The starting design was a nanobody (VHH) of 114 residues, directed at a cupin domain-containing protein from Hyphomicrobiales.

Target sequence: MRTQEQPVKASERDEGIGARIKLLRAERGLSLNELARAAEISPGTLSQIERDRASPSMRTLTKVRQALGLGIGAFFGAEETEAEATPAFVRRSSDRAIRNLGSSRMVKELITPNGNTKLSIFALAIPPGGGTGEETYRYPGVKAGVVLDGEVTLEVSGVVARLQSGDGFCFDANEEHRLRNISGAPARVLWVTAPAGTGDPI

Starting binder sequence: QVQLQESGGGLVQAGGSLRLSCAASGSLGGIYIMGWYRQAPGKQREFVAISVGGDTDYAGSVKGRFTISRDNAKNTVYLQMNSLEPEDTAVYYCNVMNVLAMYWGQGTQVTVSA

Modelled complex:
């Protein structure tokens, strides 16, 4: 008597690359014709691919992947296994985050879902000497936040404030500003941006 | 919850070497910063070294003598301390943070005798 692994067979019910493409297309509300046009292939070709009747070339897979807005590995490993896909207003902490590790020496992760143009929440991890950079800058709209841990220095239009854990801030980001950690200890900041002209008045 | 387990401190003569380890257990999402800080008696805790995504940085007083490294598979950060001087005597603390949380170790004593 041989034991079958039903969970593996459940993942194989989504098996072919074609079945995966069809699932991803449906999740995005795209018709077969819409995806085919975006990927620059015929609807007949896409239909055969989705039914696993044709083995698409890597060039064709790239076109379909790009039309779906997906990273290179989307067809071969990374999958959302939950039947209840994450609602658009939710971003799970397990999702990959946008981050900045370059010359600013700061990790910046987008906390709110991608595609929200009205308000974004970032979380910042700022080791000593880190921050937004040495230059001040402008970003039309409003910025606000709170220091979660440690100490940071916020400059707005030449006015410098040292902020400690628990301190909040809010300012017109069209004014020159920068955020730095000039202390000897690590800091964390919740950083909110609301671009000009995209949100409701409070 | 993340727990940090530090090891490798002790007594060493000037010019000697020590290697500190800090293993992080538990779940940390996303990219995180691991680093070493130290506090000498009567002084404030000060930055020693950090490791972020393969990049490293050091306090000026230890650059060239200390090397931070990490093993991401073990969630462990190391501090190799060479050419130790009595001024390096301090409690050394491991710090781990990402954007959502920050944790400190209990500290390990390093004592450098003349």
């Amino acid at each position: 008597m041989r034991t079958q692994e039903q969970p593996v067979k459940a993942s194989e019910r989504d098996e072919g690359i074609g079945a995966r493409i069809k699932l991803l297309r449906a999740e995005r509300g795209l018709s077969l014709n819409e995806l085919a046009r975006a990927a620059e292939i015929s609807p007949g070709t896409l239909s055969q691919i989705e039914r696993d009747r044709a083995s698409p070339s890597m060039r064709t897979l790239t076109k379909v992947r790009q039309a779906l807005g997906l990273g290179i590995g989307a067809f071969f490993g990374a999958e959302e296994t939950e039947a209840e896909a994450t609602p658009a207003f939710v971003r799970r902490s397990s999702d990959r985050a946008i981050r900045n590790l370059g010359s600013s020496r700061m990790v910046k992760e987008l906390i709110t879902p991608n595609g929200n143009t009205k308000l974004s929440i970032f979380a910042l991890a700022i080791p000593p000497g880190g921050g937004t950079g040495e230059e001040t800058y402008r970003y039309p709209g409003v910025k606000a936040g709170v220091v979660l841990d440690g100490e940071v220095t916020l400059e707005v239009s030449g006015v410098v404030a040292r902020l400690q854990s628990g301190d909040g801030f809010c300012f017109d980001a069209n004014e020159e500003h920068r955020l730095r950690n000039i202390s000897g200890a690590p800091a964390r900041v919740l950083w909110v941006t609301a671009p000009a002209g995209t949100g409701d008045p409070i | 919850q993340v727990q940090l387990q530090e090891s490798g401190g002790g007594l060493v003569q000037a010019g000697g070497s020590l290697r500190l380890s800090c293993a992080a257990s538990g779940s940390l999402g996303g990219i995180y910063i691991m680093g070493w800080y130290r506090q000498a008696p009567g002084k404030q805790r000060e930055f020693v070294a950090i490791s972020v995504g393969g990049d490293t940085d050091y306090a000026g007083s230890v650059k060239g003598r200390f090397t931070i490294s990490r093993d991401n598979a073990k969630n462990t950060v190391y501090l190799q301390m060479n050419s130790l001087e009595p001024e390096d005597t301090a409690v050394y603390y491991c710090n781990v943070m990402n954007v959502l949380a920050m944790y400190w170790g209990q500290g390990t004593q390093v004592t450098v005798s003349a």

Residues are numbered sequentially along each chain, not by an antibody scheme. All structures and binding effects here came from computer modelling, and none was measured.

The binder lay across several target strands and their adjoining loops. In CDR3, M97 rested on target A125, P127 and P186, while V99 sat against target V107, E109, A123 and L124. Binder V99 and L100 made backbone hydrogen bonds to target R188, and binder M102 touched target D149 and P186.

From CDR1, I31 met target R99, and I33 met target V107, A125 and P127. In CDR2, I50 lay against target R105 and P127, and D57 formed a salt bridge with that arginine. Framework residues Y37, F47 and W104 together covered target P128 and P186.

## Design 1: M97F and L100R

With M97F and L100R, predicted binding improved over the start. Binder F97 kept the methionine's partners and added target I126, as might suit a flat ring on a nonpolar, proline-rich patch. Binder L100 had offered only a backbone hydrogen bond, whereas R100 formed a salt bridge with target E109 and hydrogen-bonded to the backbone of target S93, despite the nearby positive charge of target R96. The pose shifted, and neither mutation could be credited alone. This became the working design.

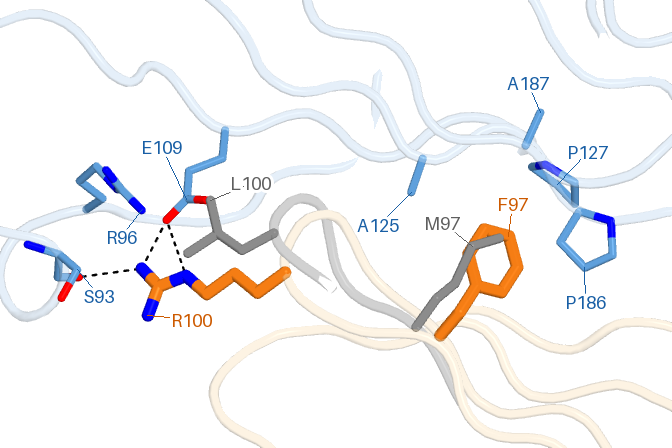
M97F and L100R near target S93, E109, A125 and P186, with old side chains gray, new ones orange and target residues blue. Here and below, any dashes link polar atoms that lie close in one sampled model; the discussion ignores those that don't recur across predictions.

## Design 2: I31A, N98I and R100I

Here I31A, N98I and R100I lowered predicted binding sharply. Binder I100 touched target I111 but could not replace the arginine's salt bridge or its bond to target S93. The shorter binder A31 lost target V107, and binder I98 only grazed the surface. As the pose moved, binder F97 also left target I126 and P127. Any of these losses may have contributed, and the mutations were dropped.

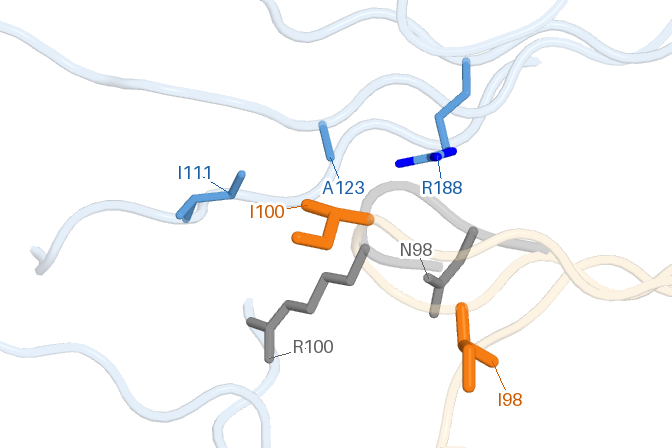
R100I and N98I near target I111, A123 and R188, with the old binder laid onto the new pose.

## Design 3: F97A and R100L

The predicted affinity with F97A and R100L trailed far behind that of the working design. Alanine, with only a methyl group, held none of the ring's contacts from target A125 to P186. Leucine gave up the salt bridge to target E109 and merely brushed target R188. The pose shifted, probably because both a nonpolar and a charged anchor had gone.

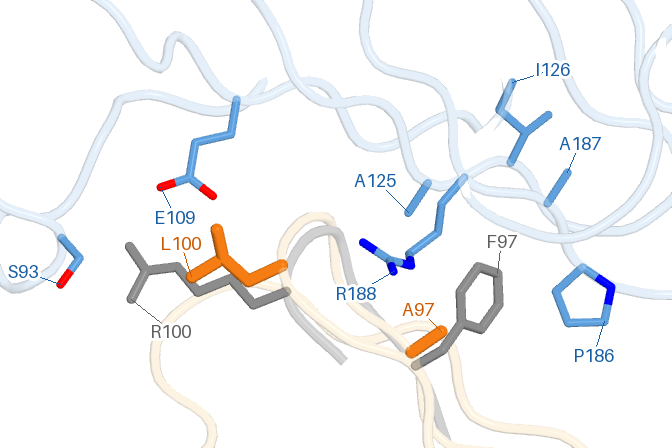
R100L and F97A near target S93, E109, A125, I126 and P186.

## Design 4: I31N

I31N was expected to leave binding about the same. The isoleucine had rested on target I98 and V107, while the asparagine only skimmed target R99, V107 and E109. This CDR1 packing therefore seemed to contribute little. The working design kept I31.

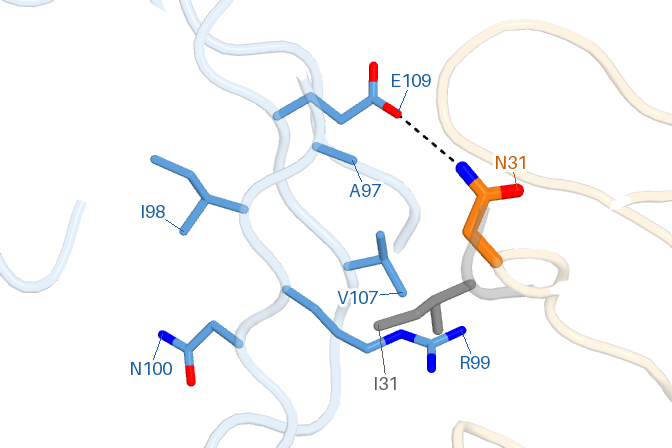
I31N beside target I98, R99, V107 and E109.

## Design 5: D55S and M102F

Relative to the working design, D55S and M102F greatly weakened the modelled association. Binder position 55 went from no stable contact to a slight touch on target S104. Binder F102 kept target P186 and added D149. The contacts did not explain the drop, though lost negative charge or a poorly fitting ring could have played a part. Neither mutation was kept.

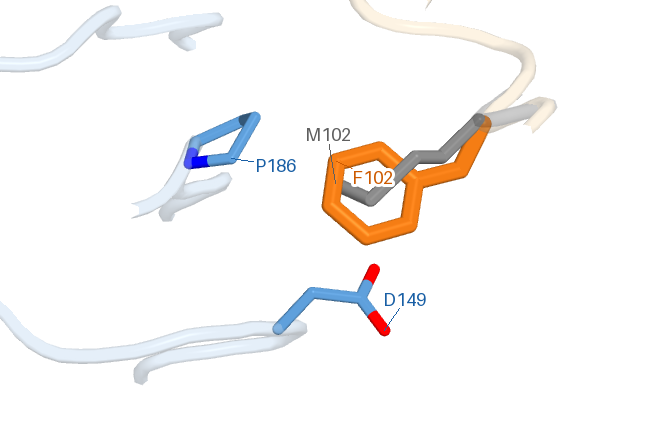
M102F beside target D149 and P186, with the old binder laid onto the new pose.

## Design 6: G29S

With G29S, predicted binding was essentially unaffected. Neither glycine nor serine made lasting contact from this CDR1 position, so the small hydroxyl apparently found no partner. The mutation was not adopted.

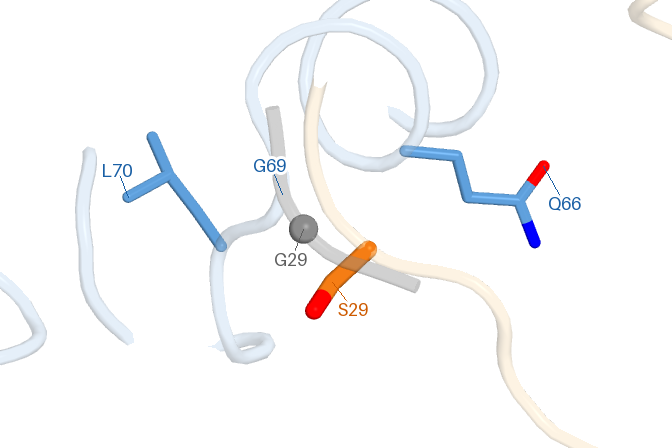
G29S with target Q66, G69 and L70, the old binder laid onto the new pose.

## Design 7: G29Y

Here G29Y raised predicted binding. Where glycine had touched nothing, tyrosine lay against target G69 and I98 and hydrogen-bonded to the backbone of target S93 and R96. Its length and polar tip plausibly let it span a gap that serine could not. Y29 entered the working design.

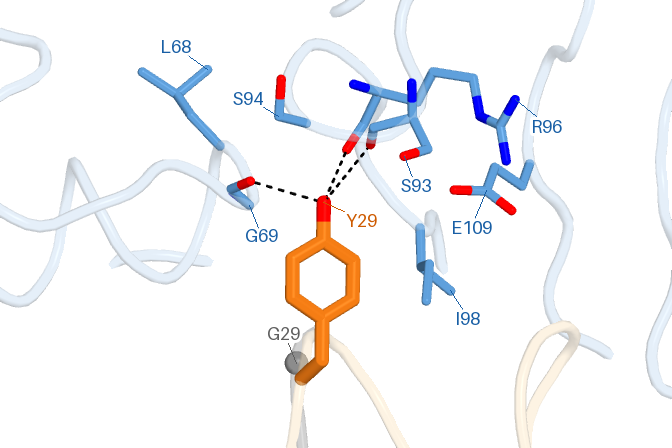
G29Y among target G69, S93, R96 and I98, with the old binder laid onto the new pose.

## Design 8: Y29H, G54S and V99T

The computed affinity with Y29H, G54S and V99T exceeded that of the working design. Binder H29 lost all of the tyrosine's contacts, and position 54 stayed clear of the target. Binder T99 kept most of valine's packing, gave up target I98 and A125, and added a hydrogen bond to target E109. A valine-sized residue with a hydroxyl suits a partly nonpolar site beside a carboxylate, making T99 a plausible but unproven source of the gain. All three mutations were carried forward.

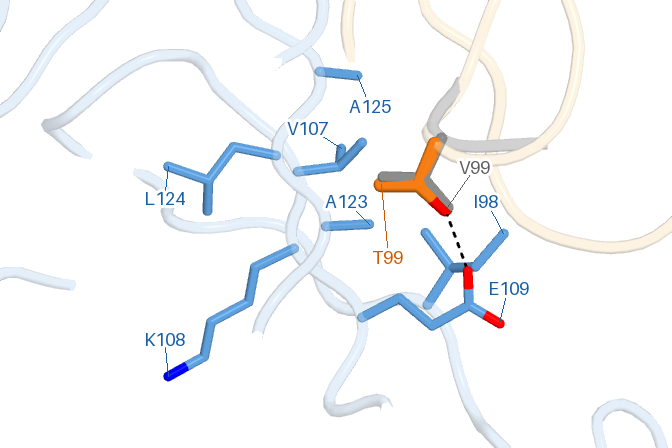
V99T against target V107, K108, E109, A123 and L124.

## Design 9: G53T

The prediction for G53T was that binding would hardly change. Glycine had only brushed target N100, and threonine both packed against it and hydrogen-bonded to it. An exposed hydrogen bond may do little more than replace one to water. Binder G53 stayed.

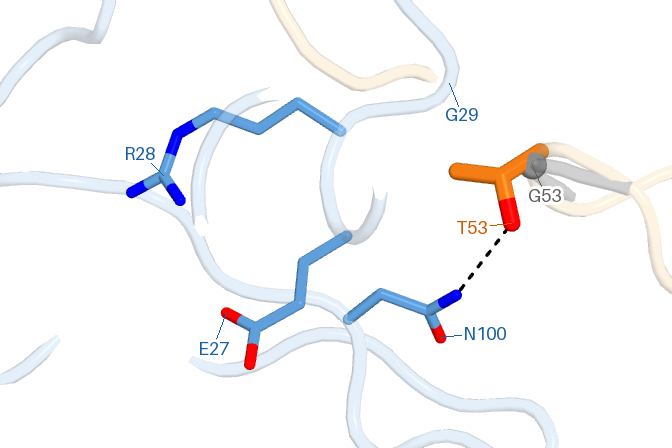
G53T near target N100 and R28, with the old binder laid onto the new pose.

## Design 10: N98I, T99M and A101E

Compared with the working design, N98I, T99M and A101E severely weakened the predicted association. Binder N98 had lain against target I98, binder T99 had bonded to target E109, and binder A101 had grazed target R188. The variant could not be placed reliably, so its contacts were unknown. Methionine may have crowded the threonine's site, but the cause was not isolated.

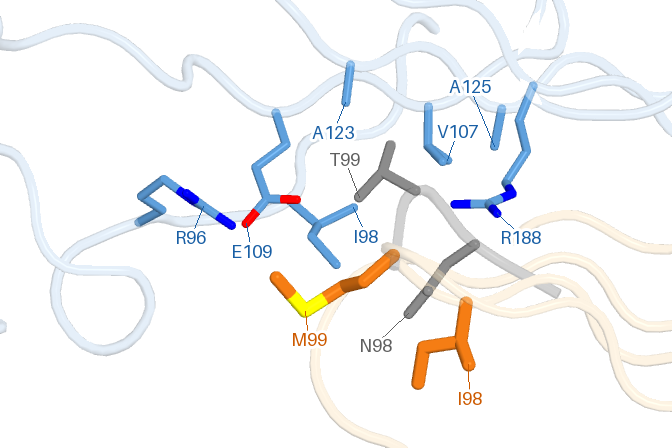
T99M and N98I laid onto the earlier design's pose, near target I98, V107, E109 and A123.

## Design 11: R100K

With R100K, predicted binding suffered. Lysine kept both the salt bridge to target E109 and the bond to the backbone of target S93, although binder F97 lost a contact with target R188. The contacts gave little explanation. Arginine's broad guanidinium group may bridge those partners with better geometry than a single amine, and it was retained.

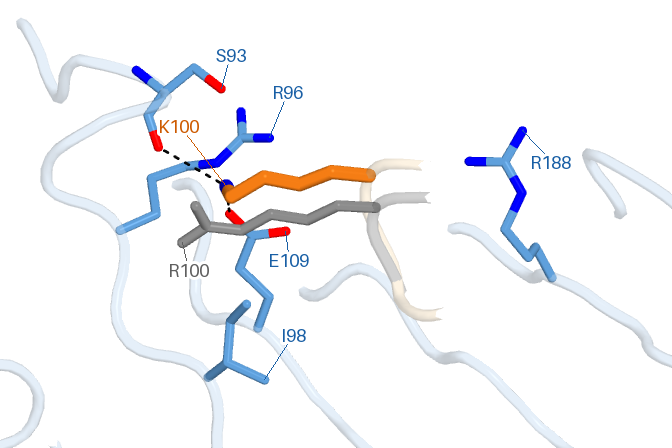
R100K near target S93, R96 and E109.

## Design 12: I50V, D55N and N98P

Here I50V, D55N and N98P cut predicted binding steeply. Binder V50 still touched target P127, and position 55 remained marginal. Binder P98 lost the asparagine's contact with target I98. In the shifted pose, binder F97 traded target P127 for A187, and binder I31 left target I98 and R99. Proline may have distorted CDR3, though the CDR2 mutations could also have contributed. All were discarded.

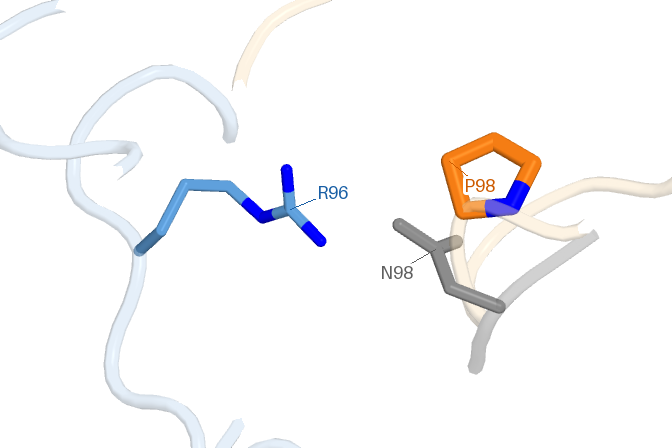
N98P beside target R96, with the old binder laid onto the new pose.

## Design 13: R100F

The modelled affinity with R100F fell well short of the working design's. The ring lay against target E109 and I111, with a backbone hydrogen bond to target R188, but the salt bridge and the bond to target S93 disappeared. This single mutation suggested that nonpolar bulk could not replace arginine's polar interactions.

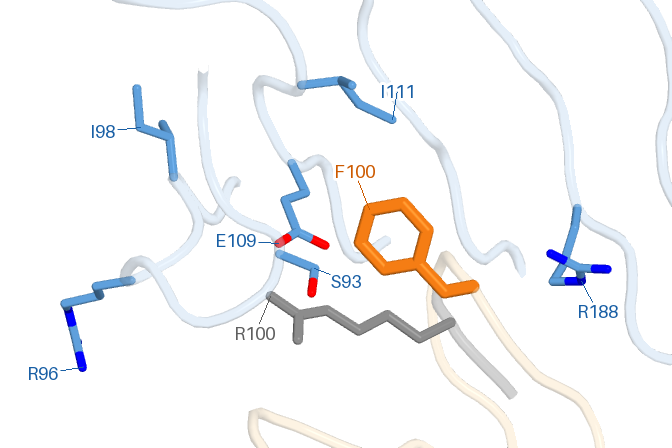
R100F near target S93, E109, I111 and R188.

## Design 14: T99W

T99W was expected to weaken binding substantially. Tryptophan kept target A123 and the backbone bond to target R188, but lay toward target L148 and L190, abandoning V107, K108, E109 and L124. Binder R100 also lost its packing against target E109. The indole was probably too large for the site that valine and threonine had filled, so T99 stayed.

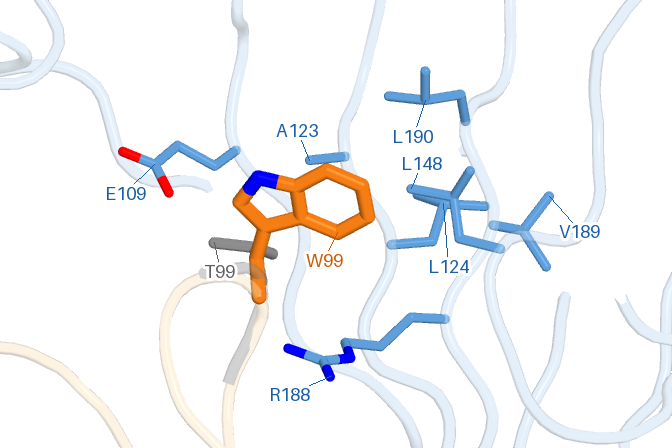
T99W among target E109, A123, L148, R188 and L190.

## Design 15: Y32N

Relative to the working design, Y32N strengthened the predicted association. Neither residue made stable contact with the target. However, neighboring binder I31 gained target N100 and V107, and binder R100 regained packing on target S93, while binder N98 lost target I98. The effect was presumably indirect, perhaps through the way CDR1 settled. N32 joined the working design.

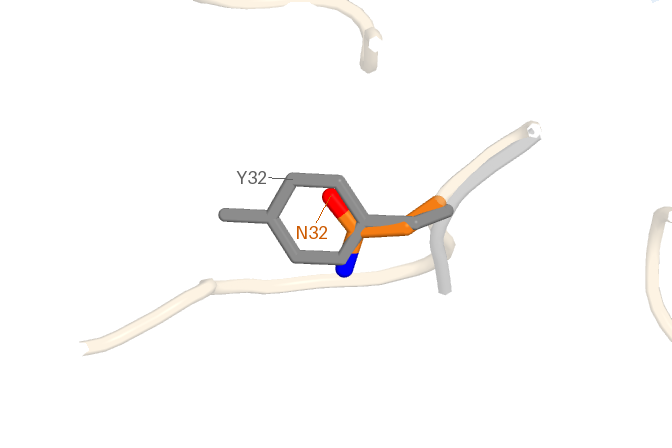
Y32N, with no target residue close enough to be drawn.

## Design 16: S27H

With S27H, computed binding was much as before. This CDR1 position stayed off the target with either side chain, which would explain the lack of effect. Serine was kept.

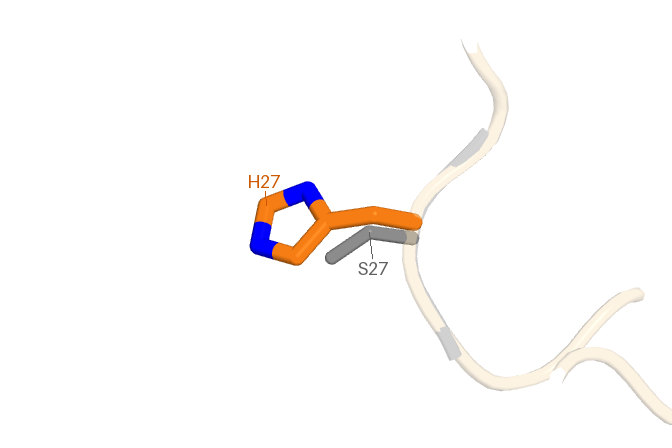
S27H, with the old binder laid onto the new pose and no target residue near enough to draw.

## Design 17: G30D

Here G30D lowered predicted binding. Glycine had lightly touched target I98, whereas aspartate made no lasting contact. Binder R100 also lost its packing on target S93 and its backbone bond to target R188. The loop may need glycine's flexibility, or a charge may sit badly beside the nonpolar isoleucine. The mutation was dropped.

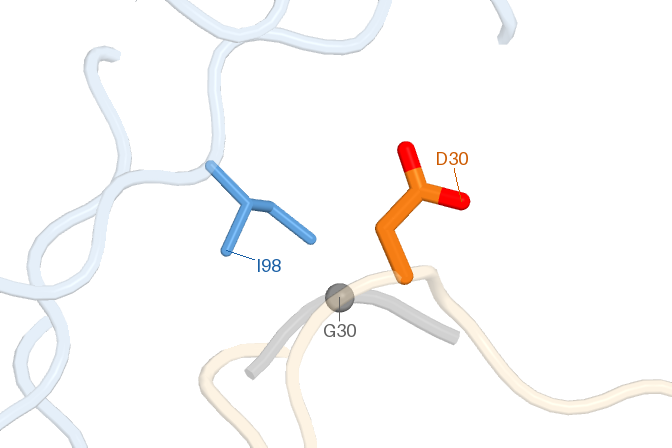
G30D near target I98.

## Design 18: G30T, N95I and F97Q

The predicted affinity with G30T, N95I and F97Q was far below that of the working design, and no dependable pose emerged. Binder G30 and N95 had only grazed target I98 and P186, respectively, while binder F97 had covered target A125, I126, P127 and P186. Polar glutamine would seem a poor match for that patch, but the other mutations could share the blame.

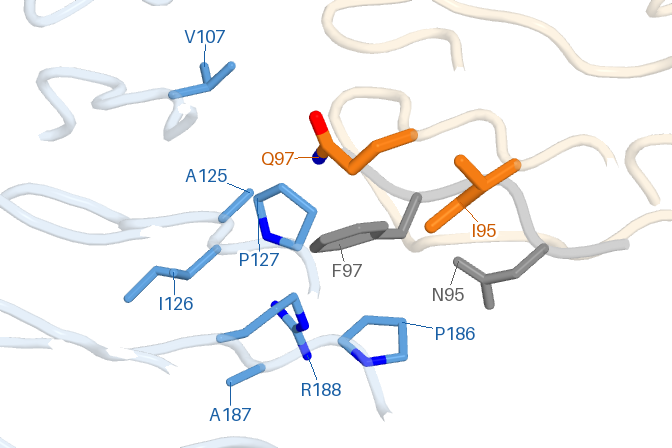
F97Q and N95I near target A125, I126, P127 and P186.

## What the predictions favor

Design 15 was the best overall, with a confidently modelled interface and far better predicted binding than the start. It carried G29H, Y32N, G54S, M97F, V99T and L100R.

Final binder sequence: QVQLQESGGGLVQAGGSLRLSCAASGSLHGINIMGWYRQAPGKQREFVAISVGSDTDYAGSVKGRFTISRDNAKNTVYLQMNSLEPEDTAVYYCNVFNTRAMYWGQGTQVTVSA

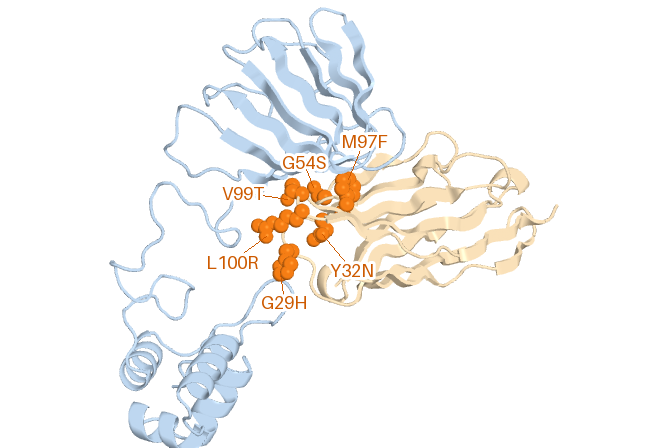
The whole final complex, with the target pale blue, the binder pale orange and side chains that differ from the start as orange spheres.

The predictions favor an interface centered on CDR3. Binder position 97 appears to want a large nonpolar ring over target A125, I126, P127 and P186, although it was never mutated alone. Position 99 suits a small branched residue such as threonine, which can hydrogen-bond to target E109. Position 100 favors arginine, even over lysine, to link target E109 and S93. Around this core, binder I33, Y37, F47, I50, M102 and W104 supply further packing, largely on the target's prolines.

The predictions also favor asparagine over tyrosine at binder position 32 and glycine at 30. Tyrosine at 29 helped but proved dispensable, and positions 27, 31 and 53 tolerated the single mutations tried. The clearest things to avoid are a bulky residue at 99, a nonpolar one at 100 and aspartate at 30. Replacing binder F97, N98 or D55 warrants caution too, since each such change appeared only in combinations with much weaker predicted binding.